# Reshaping an antibody interface against tryptophanase

The target is tryptophanase from Mycobacteriaceae, possibly just one domain of it. Its binding site is mostly helical, with nonpolar patches bordered by charged and polar groups.

Target sequence: MDDRAESDLAWELADLISPALTDRDRSRFYAAIGSGECYTAIDTALQTMAQQGAPITSELITKLTEWLGAYAHSADAPRLHELLRVIKSAGSAPRA

Starting antibody Fv: VH: QVQLVQSGAEVKKPGASVKVSCKASGYTFTRHPLHWVRQAPGQGLEWMGRIFTYSGDAKYAPRLQDRVTMTRDTSTSTVYMELSSLRSEDTAVYYCARLLVNNSNTTAVWGQGTTVTVSS VL: DVVMTQSPLSLPVTLGQPASISCKSSQSLYLEFLSDNLNWFQQRPGQSPRRLIYKADYRDSGVPDRFSGSGSGTDFTLKISRVEAEDVGVYYCMQDLQYPYTFGQGTRLEIK

The two are predicted to dock like this:
């Protein structure tokens, strides 16, 4: 995933979690993305989403999976994969 | 009004199981996880786990993981906590709670508590 | 597990005077670019806990403004600017950065 695609993903996640943030946190978070801290912002957004347990679109799951693939060698990768697993599980309808 | 209403007090023998219910009202049940916290007599608070109410996915405190099961029923907006192989040290008040609040529009809410007494 | 340590564990206070409770965590509760994941709860005798403060310094709805939270990283403080009789109870800090969520031991506030 290139830098532009990573930045776009960070902005999309910020908009998604924004209603659950305080005004101060919202301002800080958007400012961090605007200054180029996209990887760390995505990590923080995933941690927030994993605690919320809200539904998530299949399109966003695909983007997050691609993003994580670009960081498969990272020491963070196992933790980030677990966050995504929790986010997917929380957003899935129960199986019959 | 946001409320969490729990089932009544239980008296159990060691080795038995207990299942406590927590019925939610006044908010969209599936949009907020519910947590269970217990408090032994005269003691502090211990987090037991949480359940995502939409999916039913649960995460448990490692200390209790082998004995606790959390489930929910979206049709009745109710969560359940079952604790098996009860011991006297499981005597406590058990609370359900909505804990995660990240903005000014959503407050934390606790149930009234359910006393579980384990005695021989 | 993140260990939460409160001090003092017992806090006798004169009515109308300020009170201060310390909570220290074994690791930083800061989530990068967001606020610290530290909560304060009040438990009055015989009642369920009630949240006072979230994200270290935000007052929950309906909480009187004599309660304030401060601190960051690993060191946090709950202050009551002027203690009232209704403030008797046990106060707990709790971290919600990572599972398992953990509470401090509690601080018992009493009117002397």
């Amino acid at each position: 995933m290139d830098d532009r695609a990573e930045s776009d993903l960070a902005w999309e996640l910020a908009d998604l979690i924004s209603p659950a943030l305080t005004d101060r946190d919202r301002s800080r978070f958007y400012a961090a993305i605007g200054s180029g801290e996209c990887y760390t912002a995505i990590d923080t957004a995933l941690q927030t989403m994993a605690q919320q347990g809200a539904p998530i679109t299949s399109e966003l799951i695909t983007k997050l999976t691609e993003w994580l693939g670009a960081y498969a060698h990272s020491a963070d990768a196992p933790r980030l994969h677990e966050l995504l697993r929790v986010i997917k599980s929380a957003g899935s309808a129960p199986r019959a | 009004q946001v409320q969490l209403v729990q089932s009544g007090a239980e008296v159990k023998k060691p080795g038995a199981s207990v299942k406590v219910s927590c019925k939610a009202s006044g908010y969209t049940f599936t949009r907020h996880p519910l947590h269970w916290v217990r408090q032994a007599p005269g003691q502090g608070l211990e987090w037991m786990g949480r359940i995502f109410t939409y999916s039913g996915d649960a995460k448990y405190a490692p200390r209790l993981q082998d004995r606790v099961t959390m489930t929910r029923d979206t049709s009745t907006s109710t969560v359940y906590m079952e604790l098996s192989s009860l011991r006297s040290e499981d005597t406590a008040v058990y609370y359900c709670a909505r804990l995660l609040v990240n903005n000014s529009n959503t407050t934390a809410v606790w149930g009234q508590g359910t006393t579980v007494t384990v005695s021989s | 597990d993140v260990v939460m340590t409160q001090s003092p564990l017992s806090l006798p206070v004169t009515l109308g005077q300020p009170a201060s409770i310390s909570c220290k965590s074994s690791q930083s509760l800061y989530l990068e670019f967001l606020s610290d994941n530290l909560n304060w709860f009040q438990q009055r005798p015989g009642q369920s806990p009630r949240r006072l403060i979230y994200k270290a310094d935000y007052r929950d709805s309906g909480v009187p403004d004599r309660f304030s939270g401060s601190g960051s990283g690993t060191d946090f403080t709950l202050k009551i600017s002027r203690v009232e009789a209704e403030d008797v109870g046990v106060y707990y800090c709790m971290q919600d950065l990572q599972y398992p969520y953990t509470f401090g031991q509690g601080t018992r506030l009493e009117i002397k």

Binder residues carry the prefix HC (heavy chain) or LC (light chain), and residues without a prefix belong to the target. Numbering is sequential along each chain. Every structure and outcome here is computed, and none comes from measurement.

## HC D57Q + LC Y101N

Q: HC Asp57 hydrogen-bonds to the target's Ser89, and LC Tyr101 grazes Gln51. What happens when they become glutamine and asparagine?

A: Predicted binding is essentially unchanged, so the starting antibody remains the working design. HC Gln57 keeps the Ser89 bond, suggesting that it needs no negative charge. LC Asn101 makes no lasting contact, and the LC backbone loses its hydrogen bonds to Gln51.

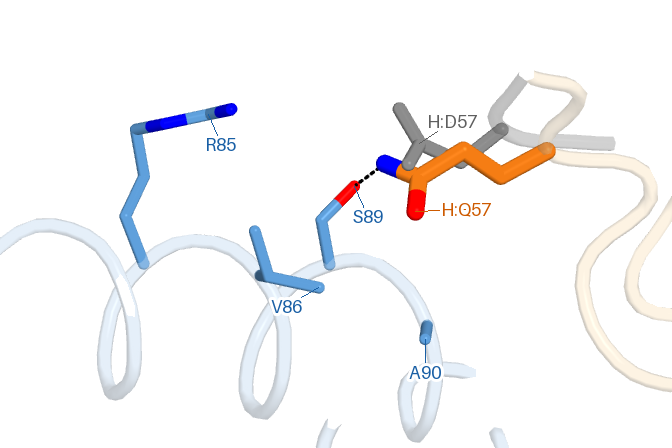
HC D57Q beside Arg85 and Ser89, with the old side chain gray, the new one orange and target residues blue. The close-ups each come from a single predicted structure, whose polar contacts are dashed; the description keeps to bonds found in a majority of the models.

## HC N103I + LC F33D

Q: HC Asn103 rests on Ala20, while LC Phe33 lies against Phe29, Ala32, Glu37, Thr40 and Ala41. How do isoleucine and aspartate fare?

A: The pair is expected to reduce affinity sharply and is discarded. No reliable bound arrangement emerges. Aspartate probably suits this largely nonpolar patch poorly, especially near acidic Glu37, though the trial does not isolate it.

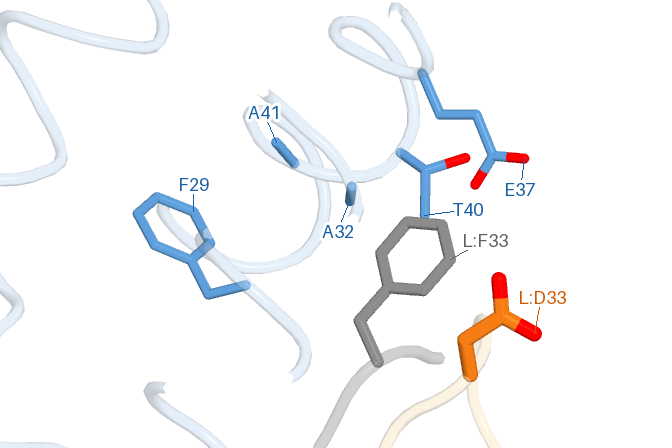
LC F33D among the target's Phe29, Ala32, Glu37, Thr40 and Ala41.

## HC P33A + HC N102F + HC N103L + LC Y58I

Q: HC Pro33 brushes Gln51 and Gln52, HC Asn102 skims Ala20 through Thr22, and HC Asn103 meets Ala20. LC Tyr58 lies against Arg24 and hydrogen-bonds to Thr22. What do these replacements do?

A: They are predicted to diminish binding and are dropped. HC Phe102 settles against Ala20, Thr48 and Gln52, but HC Ala33 loses contact and HC Leu103 only grazes the target. LC Ile58 still meets Thr22, without the hydrogen bond or Arg24 contact. These losses may outweigh the new packing.

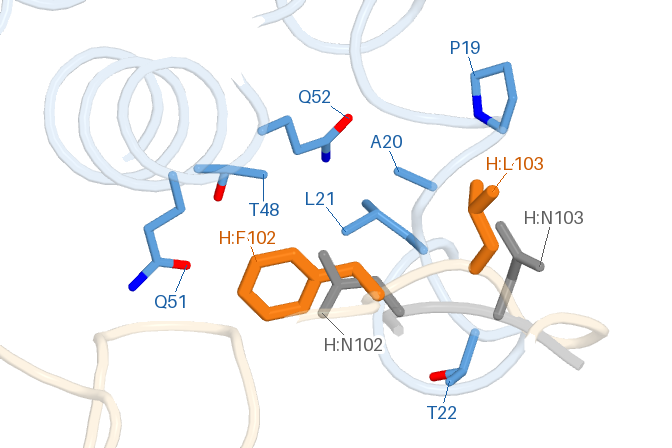
HC N102F + HC N103L near the target's Pro19, Ala20, Thr48 and Gln52.

## HC Y54N + HC N102G + LC E32Y + LC Y101F

Q: HC Tyr54 covers Pro55 and Gly91 through Ala93. LC Glu32 touches Thr40 and bonds through its backbone to Thr44, while HC Asn102 and LC Tyr101 make glancing contacts. What follows from replacing them?

A: Expected affinity holds level, and the working design stays. HC Asn54 touches Ala93 and hydrogen-bonds to the Ala90 backbone, perhaps compensating for the missing ring. LC Tyr32 still meets Thr40, LC Phe101 still brushes Gln51, and HC Gly102 loses contact.

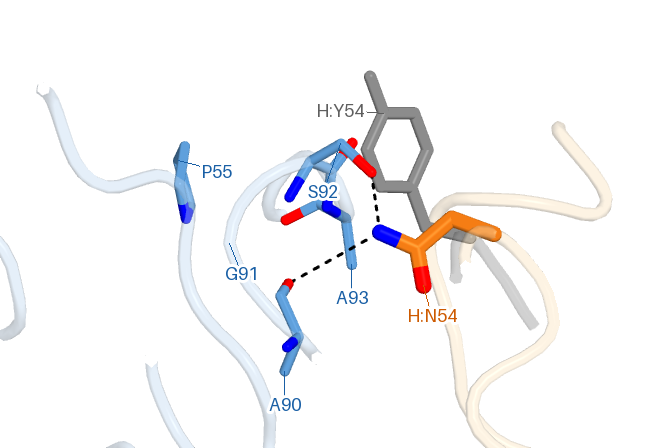
HC Y54N beside the target's Pro55 and Ala90 through Ala93.

## HC Y54L + HC N102L + HC A108E + LC Y101F

Q: This trial revisits HC Tyr54 over Pro55, HC Asn102 near Ala20 and LC Tyr101 near Gln51. It also changes HC Ala108, which has no stable contact. How does the design respond?

A: No clear change in binding is predicted, and nothing carries forward. HC Leu54 meets Gly91 and Ala93, while HC Leu102 reaches Ala20, Thr48 and Gln52. HC Glu108 and LC Phe101 stay unengaged. Packing gained by one leucine may offset packing lost by the other.

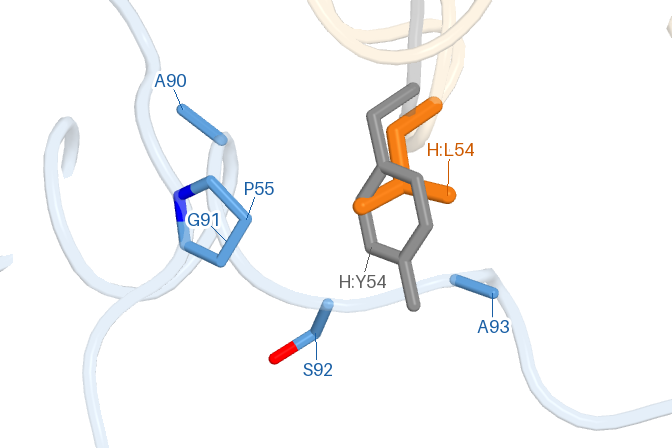
HC Y54L with the target's Pro55, Gly91 and Ala93.

## HC F52Q + LC L31H + LC F33H + LC Y58K

Q: HC Phe52 contacts Gln51, Gly53, Val86 and Ala90, and LC Leu31 contacts Thr44 and Gln47. LC Phe33 covers the Phe29 patch, and LC Tyr58 spans Thr22 and Arg24. What if all become more polar?

A: A large drop in affinity is expected, with no dependable placement of the antibody, so the set is rejected. Removing so much hydrophobic surface is a plausible cause, although no single replacement can be blamed.

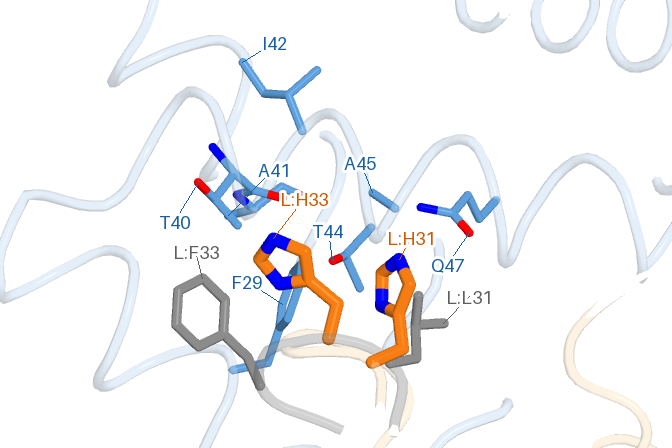
LC F33H + LC L31H overlaid on the working design's pose, near the target's Phe29, Thr44 and Gln47.

## HC S55Y + LC S35K

Q: HC Ser55 hydrogen-bonds to the Ser89 backbone and touches Ala90, while LC Ser35 bonds to Arg24 and Asp25. What do tyrosine and lysine bring?

A: They are predicted to diminish binding severely, and both serines stay. The complex is too uncertain to describe. A rigid ring may crowd the target backbone, or lysine may be repelled by Arg24 and Arg28.

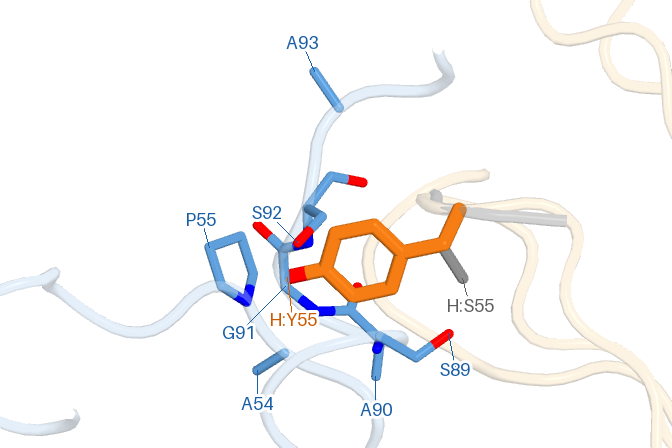
HC S55Y overlaid on the working design's pose, beside the target's Pro55, Ser89 and Ala90.

## HC P33H + HC Y54F

Q: HC Pro33 lightly touches Gln51 and Gln52, and HC Tyr54 rests on Pro55 and Gly91 through Ala93. How do histidine and phenylalanine compare?

A: This combination is expected to reduce affinity greatly and is set aside. HC His33 only skims Ala50, Gln51 and Gly53, and HC Phe54 merely brushes Ser89 through Gly91. Since earlier trials tolerate losing HC Tyr54, the bulkier histidine is the likelier cause, perhaps by displacing the neighbouring loop.

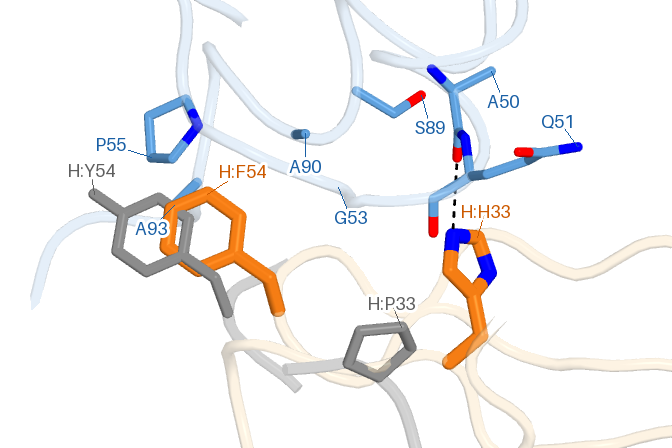
HC Y54F + HC P33H near the target's Gln51, Gly53, Pro55 and Ala90.

## HC Y54L + HC S55V + LC L34K + LC D57Y

Q: HC Tyr54 and HC Ser55 line the stretch from Ser89 to Ala93. LC Leu34 nestles among Leu21, Asp25, Phe29 and Thr44, and LC Asp57 forms a salt bridge with Arg24. What comes of changing them together?

A: Predicted binding falls steeply, no trustworthy complex results, and the working design stands. Possible causes include placing a charge beside Leu21 and Phe29, removing the salt bridge and losing the serine hydroxyl.

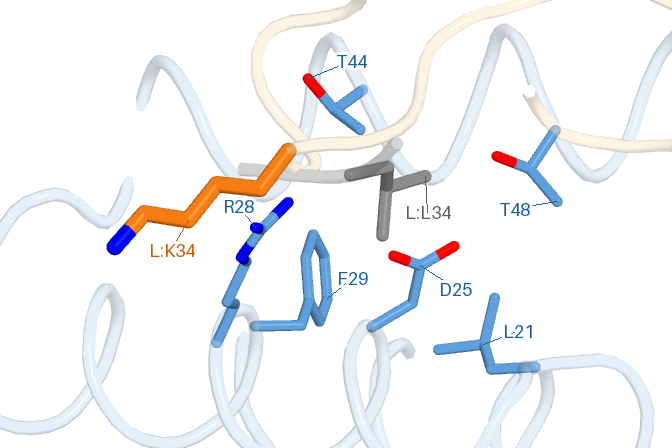
LC L34K overlaid on the working design's pose, among the target's Leu21, Asp25, Phe29 and Thr44.

## HC P33Y + HC Y54W + HC N102Y + LC L34K

Q: Large aromatics replace HC Pro33 near Gln51, HC Tyr54 on Pro55 and HC Asn102 near Ala20, while lysine replaces LC Leu34 against Phe29. What is the effect?

A: The set is predicted to diminish binding drastically and is not kept. Its contacts cannot be assigned reliably. LC L34K and a bulky replacement for HC Pro33 each appear in an earlier steep loss, making both suspects.

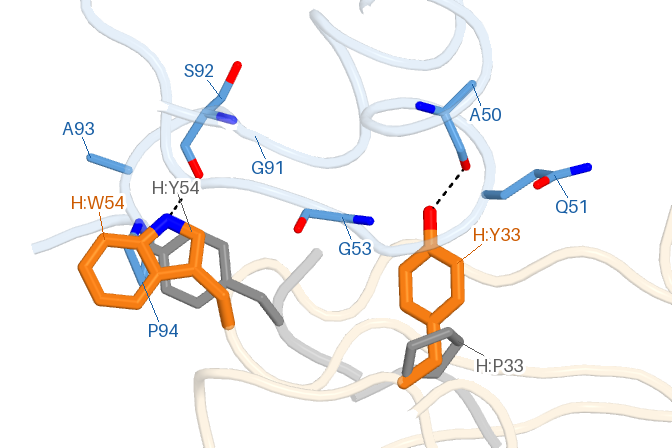
HC Y54W + HC P33Y with the target's Ala50, Gln51 and Gly91 through Pro94.

## HC D57E + LC Y99L

Q: HC Asp57 hydrogen-bonds to Ser89, and LC Tyr99 just reaches Gln51. What happens with glutamate and leucine?

A: The pair is expected to enhance affinity and enters the working design. HC Glu57 keeps the Ser89 bond and adds a salt bridge with Arg85, while LC Leu99 has no lasting contact. Glutamate combines glutamine's reach with aspartate's charge, which may explain the gain, though the leucine could contribute.

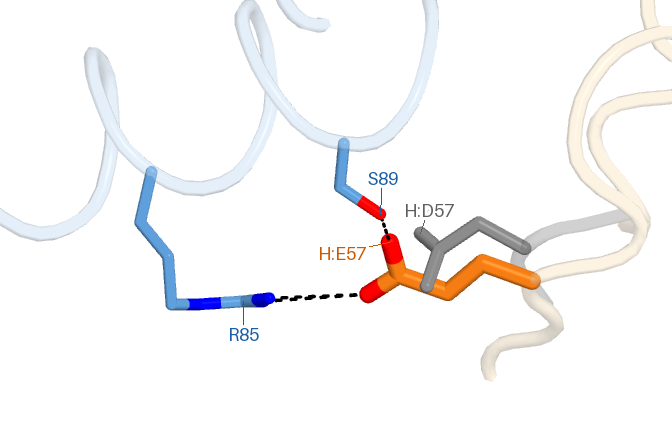
HC D57E beside the target's Arg85 and Ser89.

## HC F52Y + LC L31Q

Q: HC Phe52 now sits against Gly53, Val86 and Ala90, and LC Leu31 against Thr44 and Gln47. What does adding polar groups do?

A: The replacements are expected to reduce affinity, so neither is retained. HC Tyr52 keeps its packing and hydrogen-bonds to the Ala50 backbone, and LC Gln31 bonds to Gln47. However, LC Leu97 loses its backbone bond to Gln51. The new bonds may not repay the cost of stripping water from polar groups.

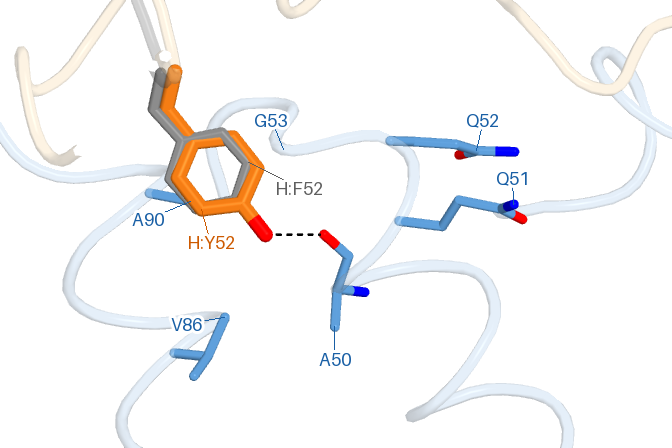
HC F52Y among the target's Ala50, Gly53, Val86 and Ala90.

## HC N102Y + LC Y30Q

Q: HC Asn102 grazes Ala20 and Leu21, and LC Tyr30 grazes Arg28. How do tyrosine and glutamine perform?

A: Together they are predicted to boost binding, and both carry forward. HC Tyr102 adds faint contacts with Thr22 and Gln52, while LC Gln30 still skims Arg28. LC Phe33 gains packing and a backbone bond with Arg28, but LC Glu32 loses its Thr44 bond and sits near the similarly charged Asp43. These mixed shifts do not clearly explain the gain.

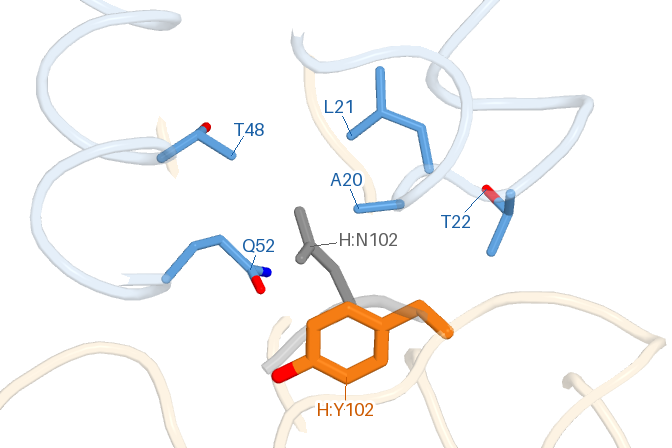
HC N102Y near the target's Ala20, Leu21, Thr22 and Gln52.

## HC R31S + HC Y54T + HC E57Y + LC E32N

Q: HC Arg31 brushes Gln52 and Pro55, HC Tyr54 covers Pro55 and Gly91 through Ala93, and HC Glu57 now bonds only to Ser89. LC Glu32 touches Thr40 near Asp43. Where do these replacements lead?

A: They are expected to enhance affinity, and all join the working design. HC Thr54 hydrogen-bonds to the Ala90 backbone, HC Tyr57 bonds to Arg85 while lying across Ser89 and Ala90, and HC Ser31 loses contact. LC Asn32 keeps Thr40 and bonds to Thr44. Added hydrogen bonds and relief of repulsion near Asp43 probably help, but their shares are unknown.

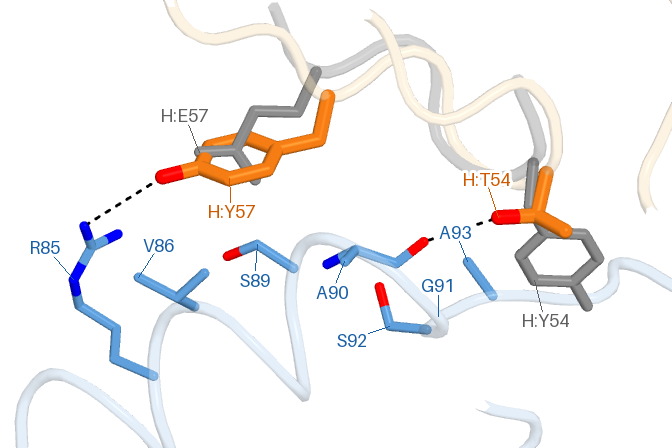
HC Y54T + HC E57Y along the target's Arg85, Ser89, Ala90 and Ala93.

## HC S55R + LC S35D

Q: HC Ser55 hydrogen-bonds to the backbone of Ser89 and Ala90, and LC Ser35 to Arg24 and Asp25. What changes with arginine and aspartate?

A: Predicted affinity is about the same, so the serines remain. HC Arg55 bonds to the Lys88 backbone instead. LC Asp35 forms salt bridges with Arg24 and Arg28 but lies close to Asp25, so attraction and repulsion may cancel.

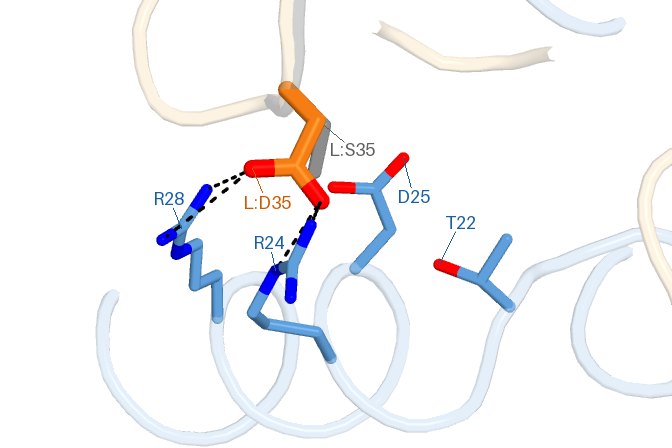
LC S35D beside the target's Arg24, Asp25 and Arg28.

## The resulting design

The best design carries HC R31S + HC Y54T + HC D57Y + HC N102Y + LC Y30Q + LC E32N + LC Y99L. Together these are predicted to boost binding greatly over the start, with a confidently modelled interface.

Final sequence: VH: QVQLVQSGAEVKKPGASVKVSCKASGYTFTSHPLHWVRQAPGQGLEWMGRIFTTSGYAKYAPRLQDRVTMTRDTSTSTVYMELSSLRSEDTAVYYCARLLVYNSNTTAVWGQGTTVTVSS VL: DVVMTQSPLSLPVTLGQPASISCKSSQSLQLNFLSDNLNWFQQRPGQSPRRLIYKADYRDSGVPDRFSGSGSGTDFTLKISRVEAEDVGVYYCMQDLQLPYTFGQGTRLEIK

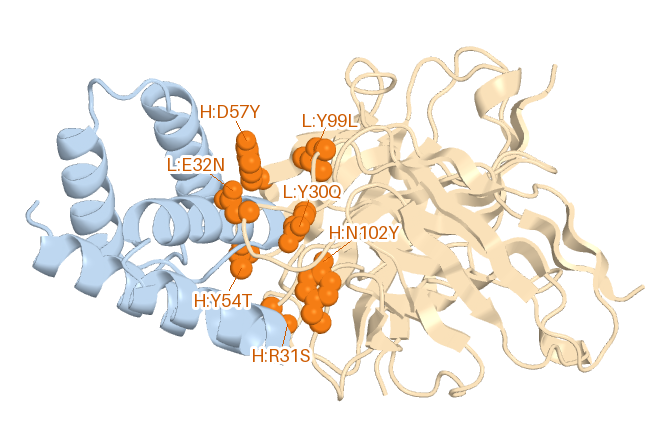
The whole final complex, with the target pale blue, the binder pale orange and side chains that differ from the start as orange spheres.

## What this target wants

The predictions favor hydrophobic anchors: LC Leu31, LC Phe33 and LC Leu34 across Phe29, Thr44 and Gln47, and HC Phe52 between Gly53 and Ala90. Around them, they favor neutral hydrogen-bonding side chains: HC Thr54 and HC Ser55 at the Ala90 backbone, HC Tyr57 at Arg85, and LC Asn32 at Thr44. LC Ser35, LC Asp57 and LC Tyr58 engage the charged edge around Arg24, while HC Tyr102 rests on Gln52.

The predictions argue against polar or charged replacements at the anchors, bulky rings in place of HC Pro33, and the pairing HC S55Y + LC S35K. Because every trial combines replacements, these preferences for individual positions remain inferences.